Designing a nanobody against a Sphingomonas DUF7668 protein

A tryptophan, set on a strand among loops, is the most distinctive residue of this site on a DUF7668 domain-containing protein from Sphingomonas. The binder is a nanobody, with three variable loops called CDR1, CDR2 and CDR3. Every structure here is generated by a model, and every effect on binding is predicted from those structures, not measured.

Target sequence: MTPDAIEKVVFRLLEALADGEYATAIRKCSNSRLTADDLDRTISIYGRTIIKPPLHLFEHLDCVAIQGRADPAWSVRAPLWTLEEGRSDLTLELTVTEVNRSLFTEIDDLKVM

Starting nanobody: QVQLVESGGGSVQAGGSLRLSCAASGNLLSVLIYGWFRQAPGKEREGVAALSWDGRSAYYADSVKGRFTVSLDNAKNTVYLQMNSLKPEDTALYYCAAVPDNLPPGGFRPESYAYWGQGTQVTVSA

Residues are numbered sequentially along each chain, not by an antibody scheme. Each variant makes one swap in the baseline, the best design so far, and is compared with it. The first baseline is the starting nanobody, which the model cannot place on the target with confidence.

Variant 1. Glutamine in place of Leu29, in CDR1, is predicted to be neutral. The new amide forms a hydrogen bond to the target's His56, as suits a polar side chain beside a histidine. With no reliable pose for the leucine version, we cannot tell what is given up in exchange. The baseline keeps Leu29.

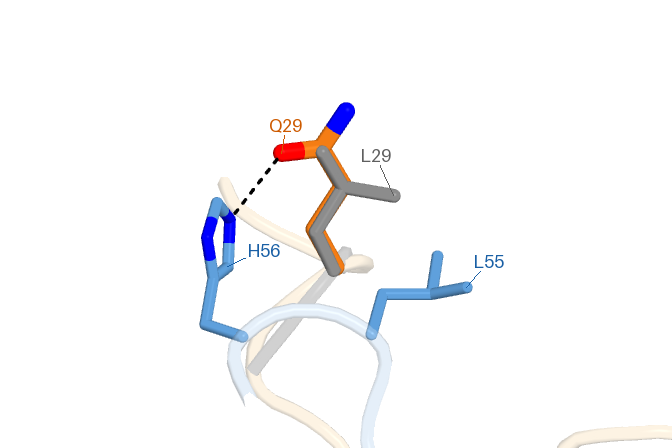
Glutamine in place of Leu29 near Leu55 and His56, with the old side chain gray, the new one orange and target residues blue, as in all the close-ups. The close-ups each come from a single predicted structure, whose polar contacts are dashed; the description keeps to bonds found in a majority of the models.

Variant 2. Tryptophan in place of Ala50, in CDR2, is expected to hurt. Neither version docks convincingly, so no contact accounts for the result. Such a large ring may simply be hard to fit where only a methyl group stood. Ala50 stays.

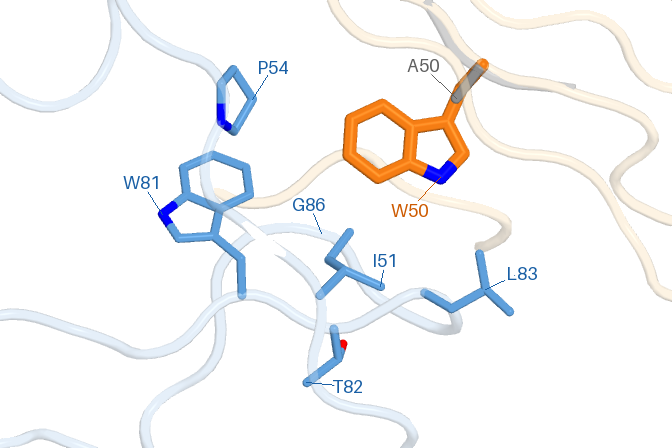
Tryptophan in place of Ala50, with the old binder overlaid on the new pose and target residues including Ile51, Trp81 and Leu83.

Variant 3. With glutamine in place of Asp54, in CDR2, the nanobody is expected to be a weaker binder. The swap lengthens the side chain and removes a negative charge. The pose is uncertain before and after, so we cannot say which change matters, and the aspartate remains.

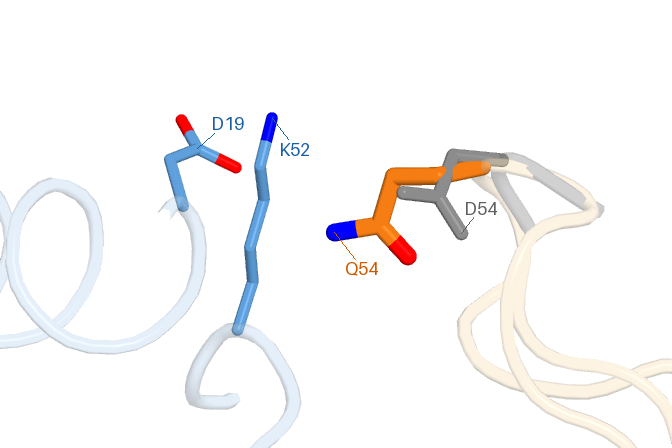
Glutamine in place of Asp54 beside the target's Asp19 and Lys52, with the old binder overlaid on the new pose.

Variant 4. Tyrosine in place of Ile33, in CDR1, is predicted to be deleterious. A compact, branched hydrocarbon becomes a longer aromatic with a polar tip. Poor fit is a plausible cause, but there is no trustworthy interface in either version to check it against. The swap is dropped.

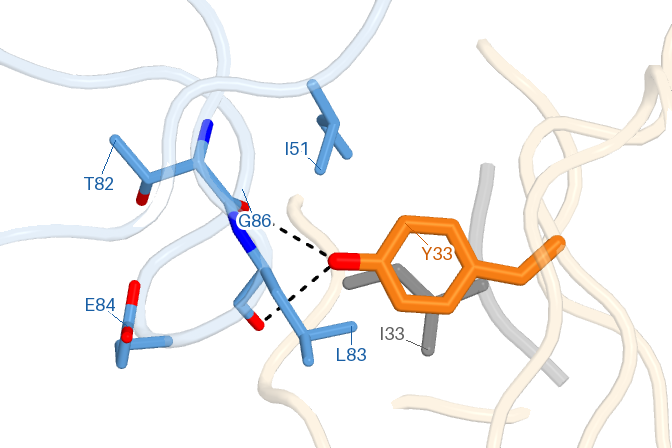
Tyrosine in place of Ile33, shown with the target's Ile51, Thr82, Leu83, Glu84 and Gly86.

Variant 5. In CDR3, aspartate in place of Ala114 is expected to hurt. It adds a charge, which is costly to shield from water without a partner. Whether that happens here is unknown, since the binder's placement is still unresolved. Ala114 is retained.

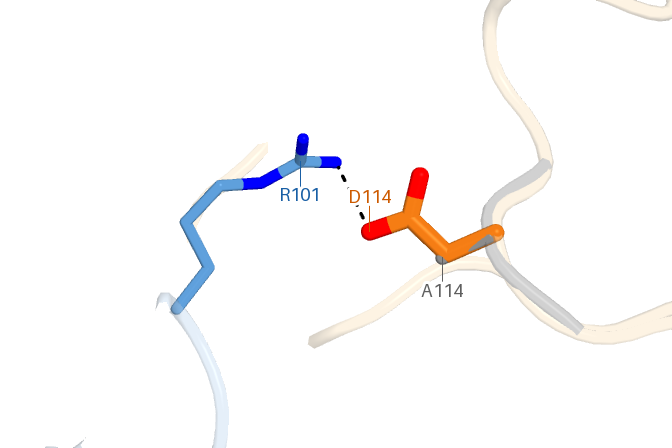
Aspartate in place of Ala114 near the target's Arg101, with the old binder overlaid on the new pose.

Variant 6. Asparagine in place of Leu32, in CDR1, is predicted to be deleterious. The side chains have similar shapes, but the new one is polar, so the loss of a hydrophobic group may be responsible. Neither model offers dependable contacts to confirm this. Leu32 stays.

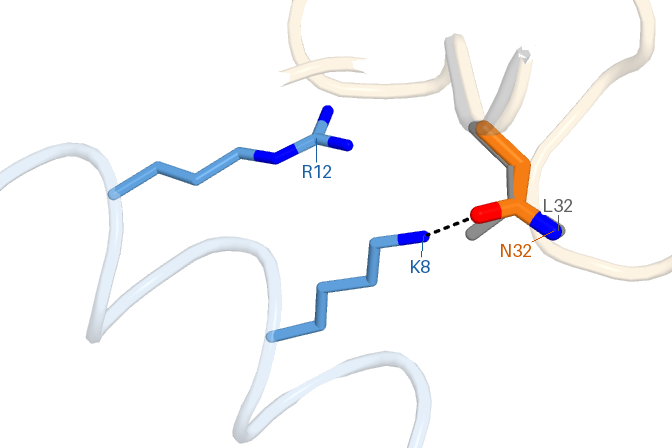
Asparagine in place of Leu32 near the target's Lys8 and Arg12, with the old binder overlaid on the new pose.

Variant 7. The variant with asparagine in place of Asp54, in CDR2, is expected to be a weaker binder. Again the docking is unreliable on both sides of the comparison. Asparagine preserves the size of aspartate while removing its charge, so this result and the glutamine one together suggest that the charge is useful. The baseline is unchanged.

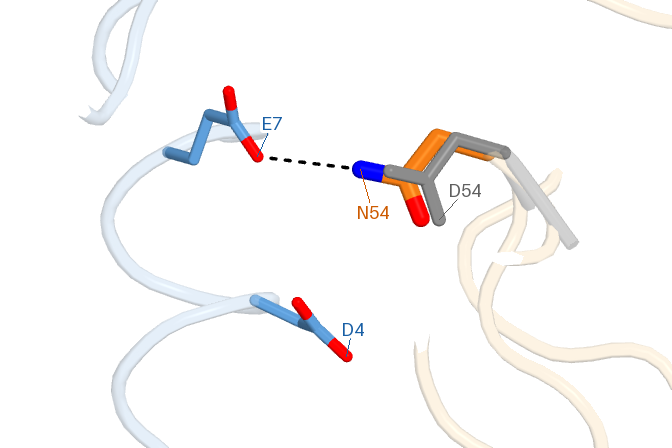
Asparagine in place of Asp54 near the target's Asp4 and Glu7, with the old binder overlaid on the new pose.

Variant 8. Tyrosine in place of the binder's Leu51, in CDR2, is expected to hurt. No settled pose exists with either residue, leaving the result unexplained by contacts. This position often faces into a nanobody's own core, where a rigid ring could fit badly. The leucine is kept.

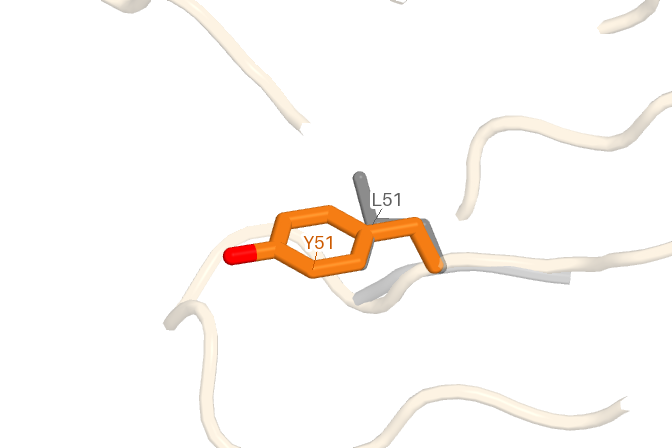
Tyrosine in place of the binder's Leu51, with the old binder overlaid on the new pose and no target residue near enough to draw.

Variant 9. Methionine in place of Tyr59, in CDR2, is predicted to be beneficial. Where the tyrosine version has no reliable placement, Met59 rests against the target's Leu83 and Glu84. A flexible, nonpolar chain can probably mold itself to the leucine and the carbon stem of the glutamate more easily than a ring can. This variant becomes the baseline.

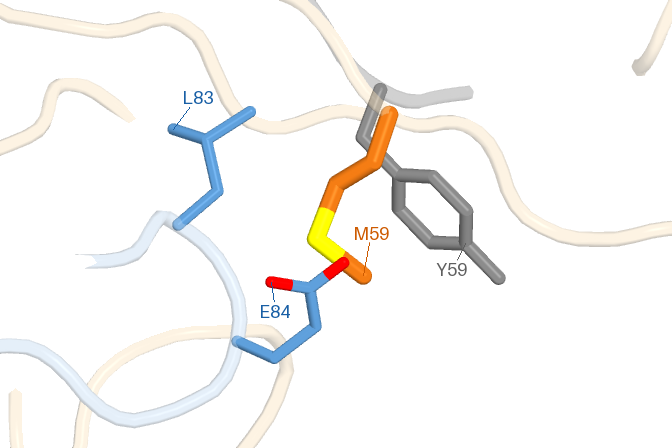
Methionine in place of Tyr59, shown with the target's Leu83 and Glu84.

Variant 10. Phenylalanine in place of Leu32, in CDR1, is predicted to be neutral. Leucine lies against the target's Ile51, Trp81 and Gly86. Phenylalanine keeps Ile51 and Trp81, gives up Gly86 and reaches Pro53 and Pro54, while the binder's Asp101 gains a hydrogen bond to the target's His56. Taken with the asparagine result, this suggests that hydrophobic character matters more here than exact shape. Leu32 remains in the baseline.

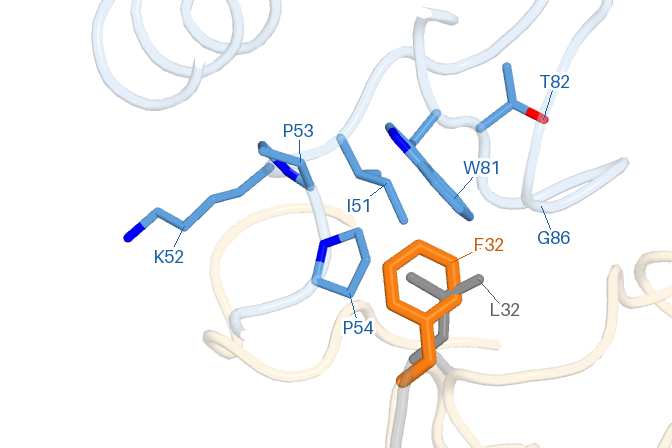
Phenylalanine in place of Leu32, with target residues including Ile51, Pro53, Pro54, Trp81 and Gly86.

Variant 11. Proline in place of Asp101, in CDR3, is expected to help. Aspartate touches the target's Pro54, and proline holds that contact while also meeting Trp81. Proline rings sit well against aromatic side chains, so a nonpolar ring probably suits this patch better than a carboxylate does. It may also stiffen the loop. Pro101 joins Met59 in the baseline.

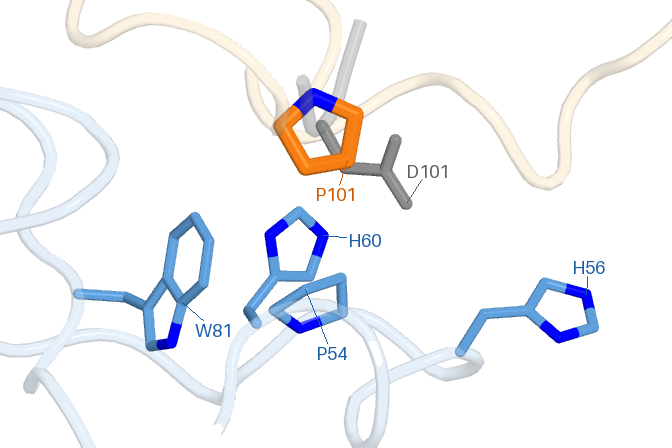
Proline in place of Asp101, shown with the target's Pro54, His56, His60 and Trp81.

Variant 12. With valine in place of Ile33, in CDR1, the design is expected to be a weaker binder. Both residues contact the target's Leu83, so the partner does not change. Valine is one carbon smaller and may fill the space less snugly. Since tyrosine also fares worse, the position seems to prefer a side chain close to isoleucine in size. Ile33 stays.

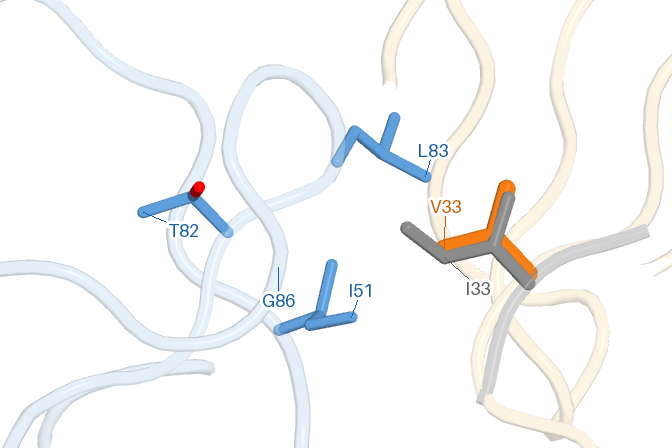
Valine in place of Ile33, shown with the target's Ile51, Thr82, Leu83 and Gly86.

Variant 13. Histidine in place of the binder's Leu51, in CDR2, is predicted to be deleterious. Either side chain only grazes the target's Leu83, so the contacts reveal little. Histidine and tyrosine are both rings with polar groups, and both may disturb the packing that supports this loop. The swap is discarded.

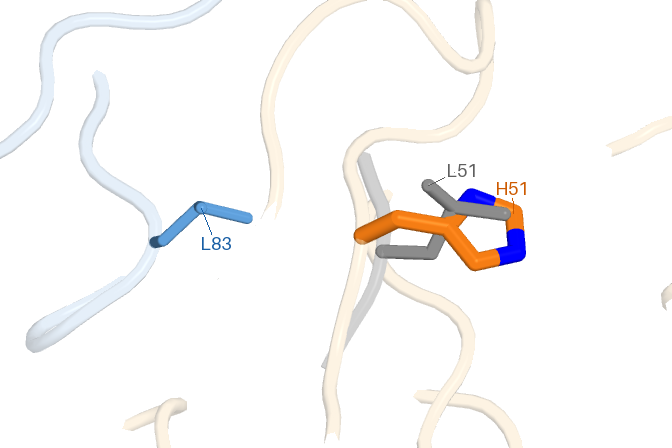
Histidine in place of the binder's Leu51, shown with the target's Leu83.

Variant 14. Isoleucine in place of Ala58, in CDR2, is expected to hurt. The larger side chain, like the alanine, makes only glancing contact with the target's Leu83. Elsewhere, the binder's Gly106 gains a backbone-to-backbone hydrogen bond with the target's Glu84. The contacts do not explain the decline, but they show that a new hydrogen bond is no guarantee of a better design. Ala58 is kept.

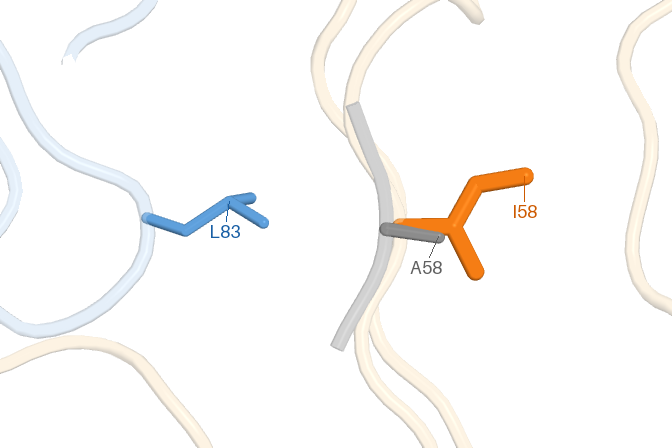
Isoleucine in place of Ala58, shown with the target's Leu83.

Variant 15. Arginine in place of Gly107, in CDR3, is expected to help. Glycine just brushes the target's Leu83 and Glu84, and arginine makes no lasting contact with the target at all. The changes lie elsewhere in the binder: Pro105 now presses against Glu84, and Gly106 forms the backbone hydrogen bond with it, while Ser57 loses Leu83 and Met59 loses Glu84. The benefit is probably indirect, perhaps because replacing a flexible glycine reshapes the loop, or because a positive charge suits the acidic stretch nearby. Arg107 is carried forward.

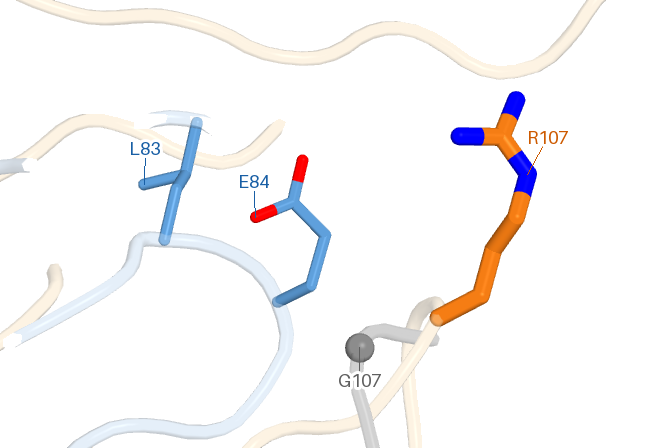
Arginine in place of Gly107, shown with the target's Leu83 and Glu84.

Variant 16. Serine in place of Pro101, in CDR3, is predicted to be deleterious. Proline contacts the target's Pro54 and Trp81, whereas serine keeps only Pro54. Aspartate shows the same pattern, which strengthens the inference that reaching the tryptophan is part of proline's advantage. Pro101 remains.

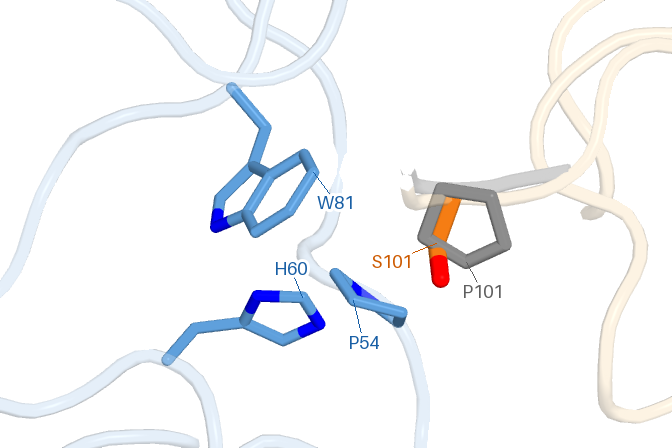
Serine in place of Pro101, shown with the target's Pro54, His60 and Trp81.

Variant 17. With aspartate in place of Pro105, in CDR3, the nanobody is expected to be a much weaker binder. Proline nestles against the target's Glu84, Glu85 and Gly86, but with aspartate the model can no longer place the binder reliably. A negative charge beside these glutamates is likely to be repelled, and the loop also loses proline's rigidity. The baseline keeps Pro105.

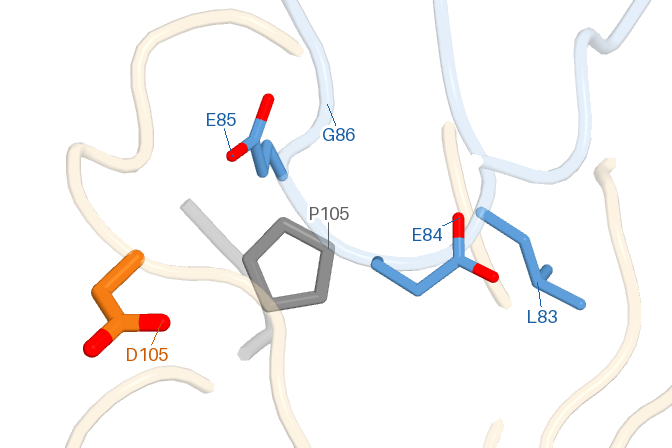
Aspartate in place of Pro105, with the variant overlaid on the earlier design's pose beside the target's Leu83, Glu84, Glu85 and Gly86.

Variant 18. Lysine in place of Trp53, in CDR2, is expected to hurt badly. The tryptophan lies against the target's Lys52, Pro53 and Leu55 and hydrogen-bonds to the backbone of Lys52 and Pro53. Lysine holds no stable contact, and a new contact between the binder's Ile33 and the target's Ile51 does not make up for it. A thin, charged chain presumably cannot replace the broad ring, and it may be repelled by Lys52. Trp53 stays.

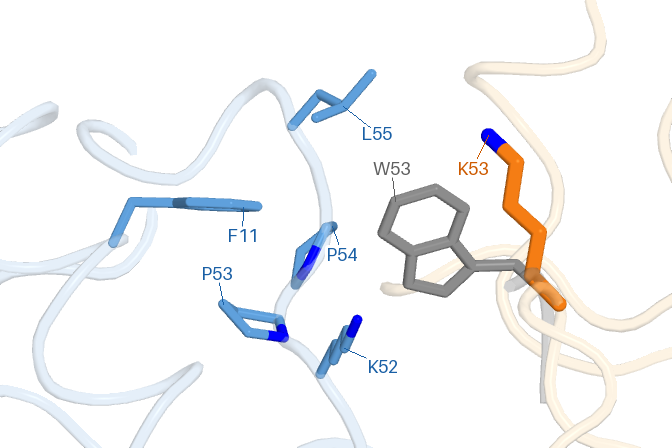
Lysine in place of Trp53, shown with the target's Phe11, Lys52, Pro53, Pro54 and Leu55.

The best design overall carries methionine in place of Tyr59, proline in place of Asp101 and arginine in place of Gly107. It is expected to be a far stronger binder than the starting nanobody, and its interface is modelled with confidence.

Final nanobody: QVQLVESGGGSVQAGGSLRLSCAASGNLLSVLIYGWFRQAPGKEREGVAALSWDGRSAMYADSVKGRFTVSLDNAKNTVYLQMNSLKPEDTALYYCAAVPPNLPPGRFRPESYAYWGQGTQVTVSA

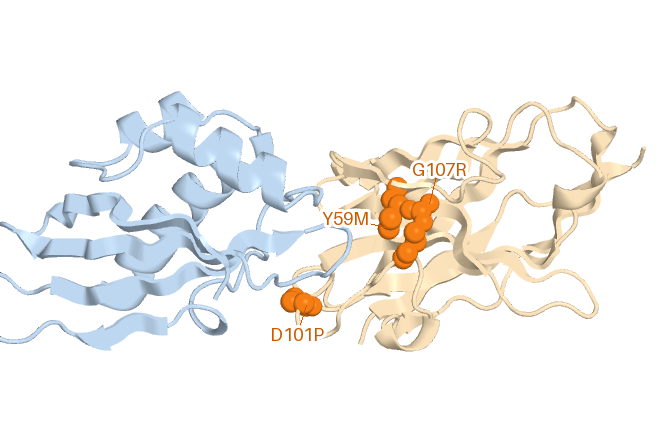
The whole final complex, with the target pale blue, the binder pale orange and the side chains that differ from the start as orange spheres.

What this target wants, according to the predictions, is mainly nonpolar packing around Trp81 and the loops from Ile51 to His56 and from Leu83 to Gly86. On the binder, they favor tryptophan at 53 against the first loop and proline at 105 against the second, the positions where swaps cost most. They also favor proline at 101 to span the target's Pro54 and Trp81, and leucine or phenylalanine at 32 to cover Ile51 and Trp81. Isoleucine at 33 and methionine at 59 suit the target's Leu83, while position 29 accepts leucine or glutamine beside His56.

Polar features complete the modelled interface. The binder's Asp54 lies against the target's Lys52 and is preferred over neutral amides. Its Gly106 bonds to the backbone of Glu84, apparently helped by arginine at 107. Its Arg56 forms a salt bridge with the target's Asp19, though no variant tests that pairing.

The predictions argue against a negative charge at binder position 105 or 114, lysine at 53, and small polar residues at 32 or 101. They likewise disfavor added bulk at 50 or 58, polar rings at 51, and either shrinking or enlarging the isoleucine at 33.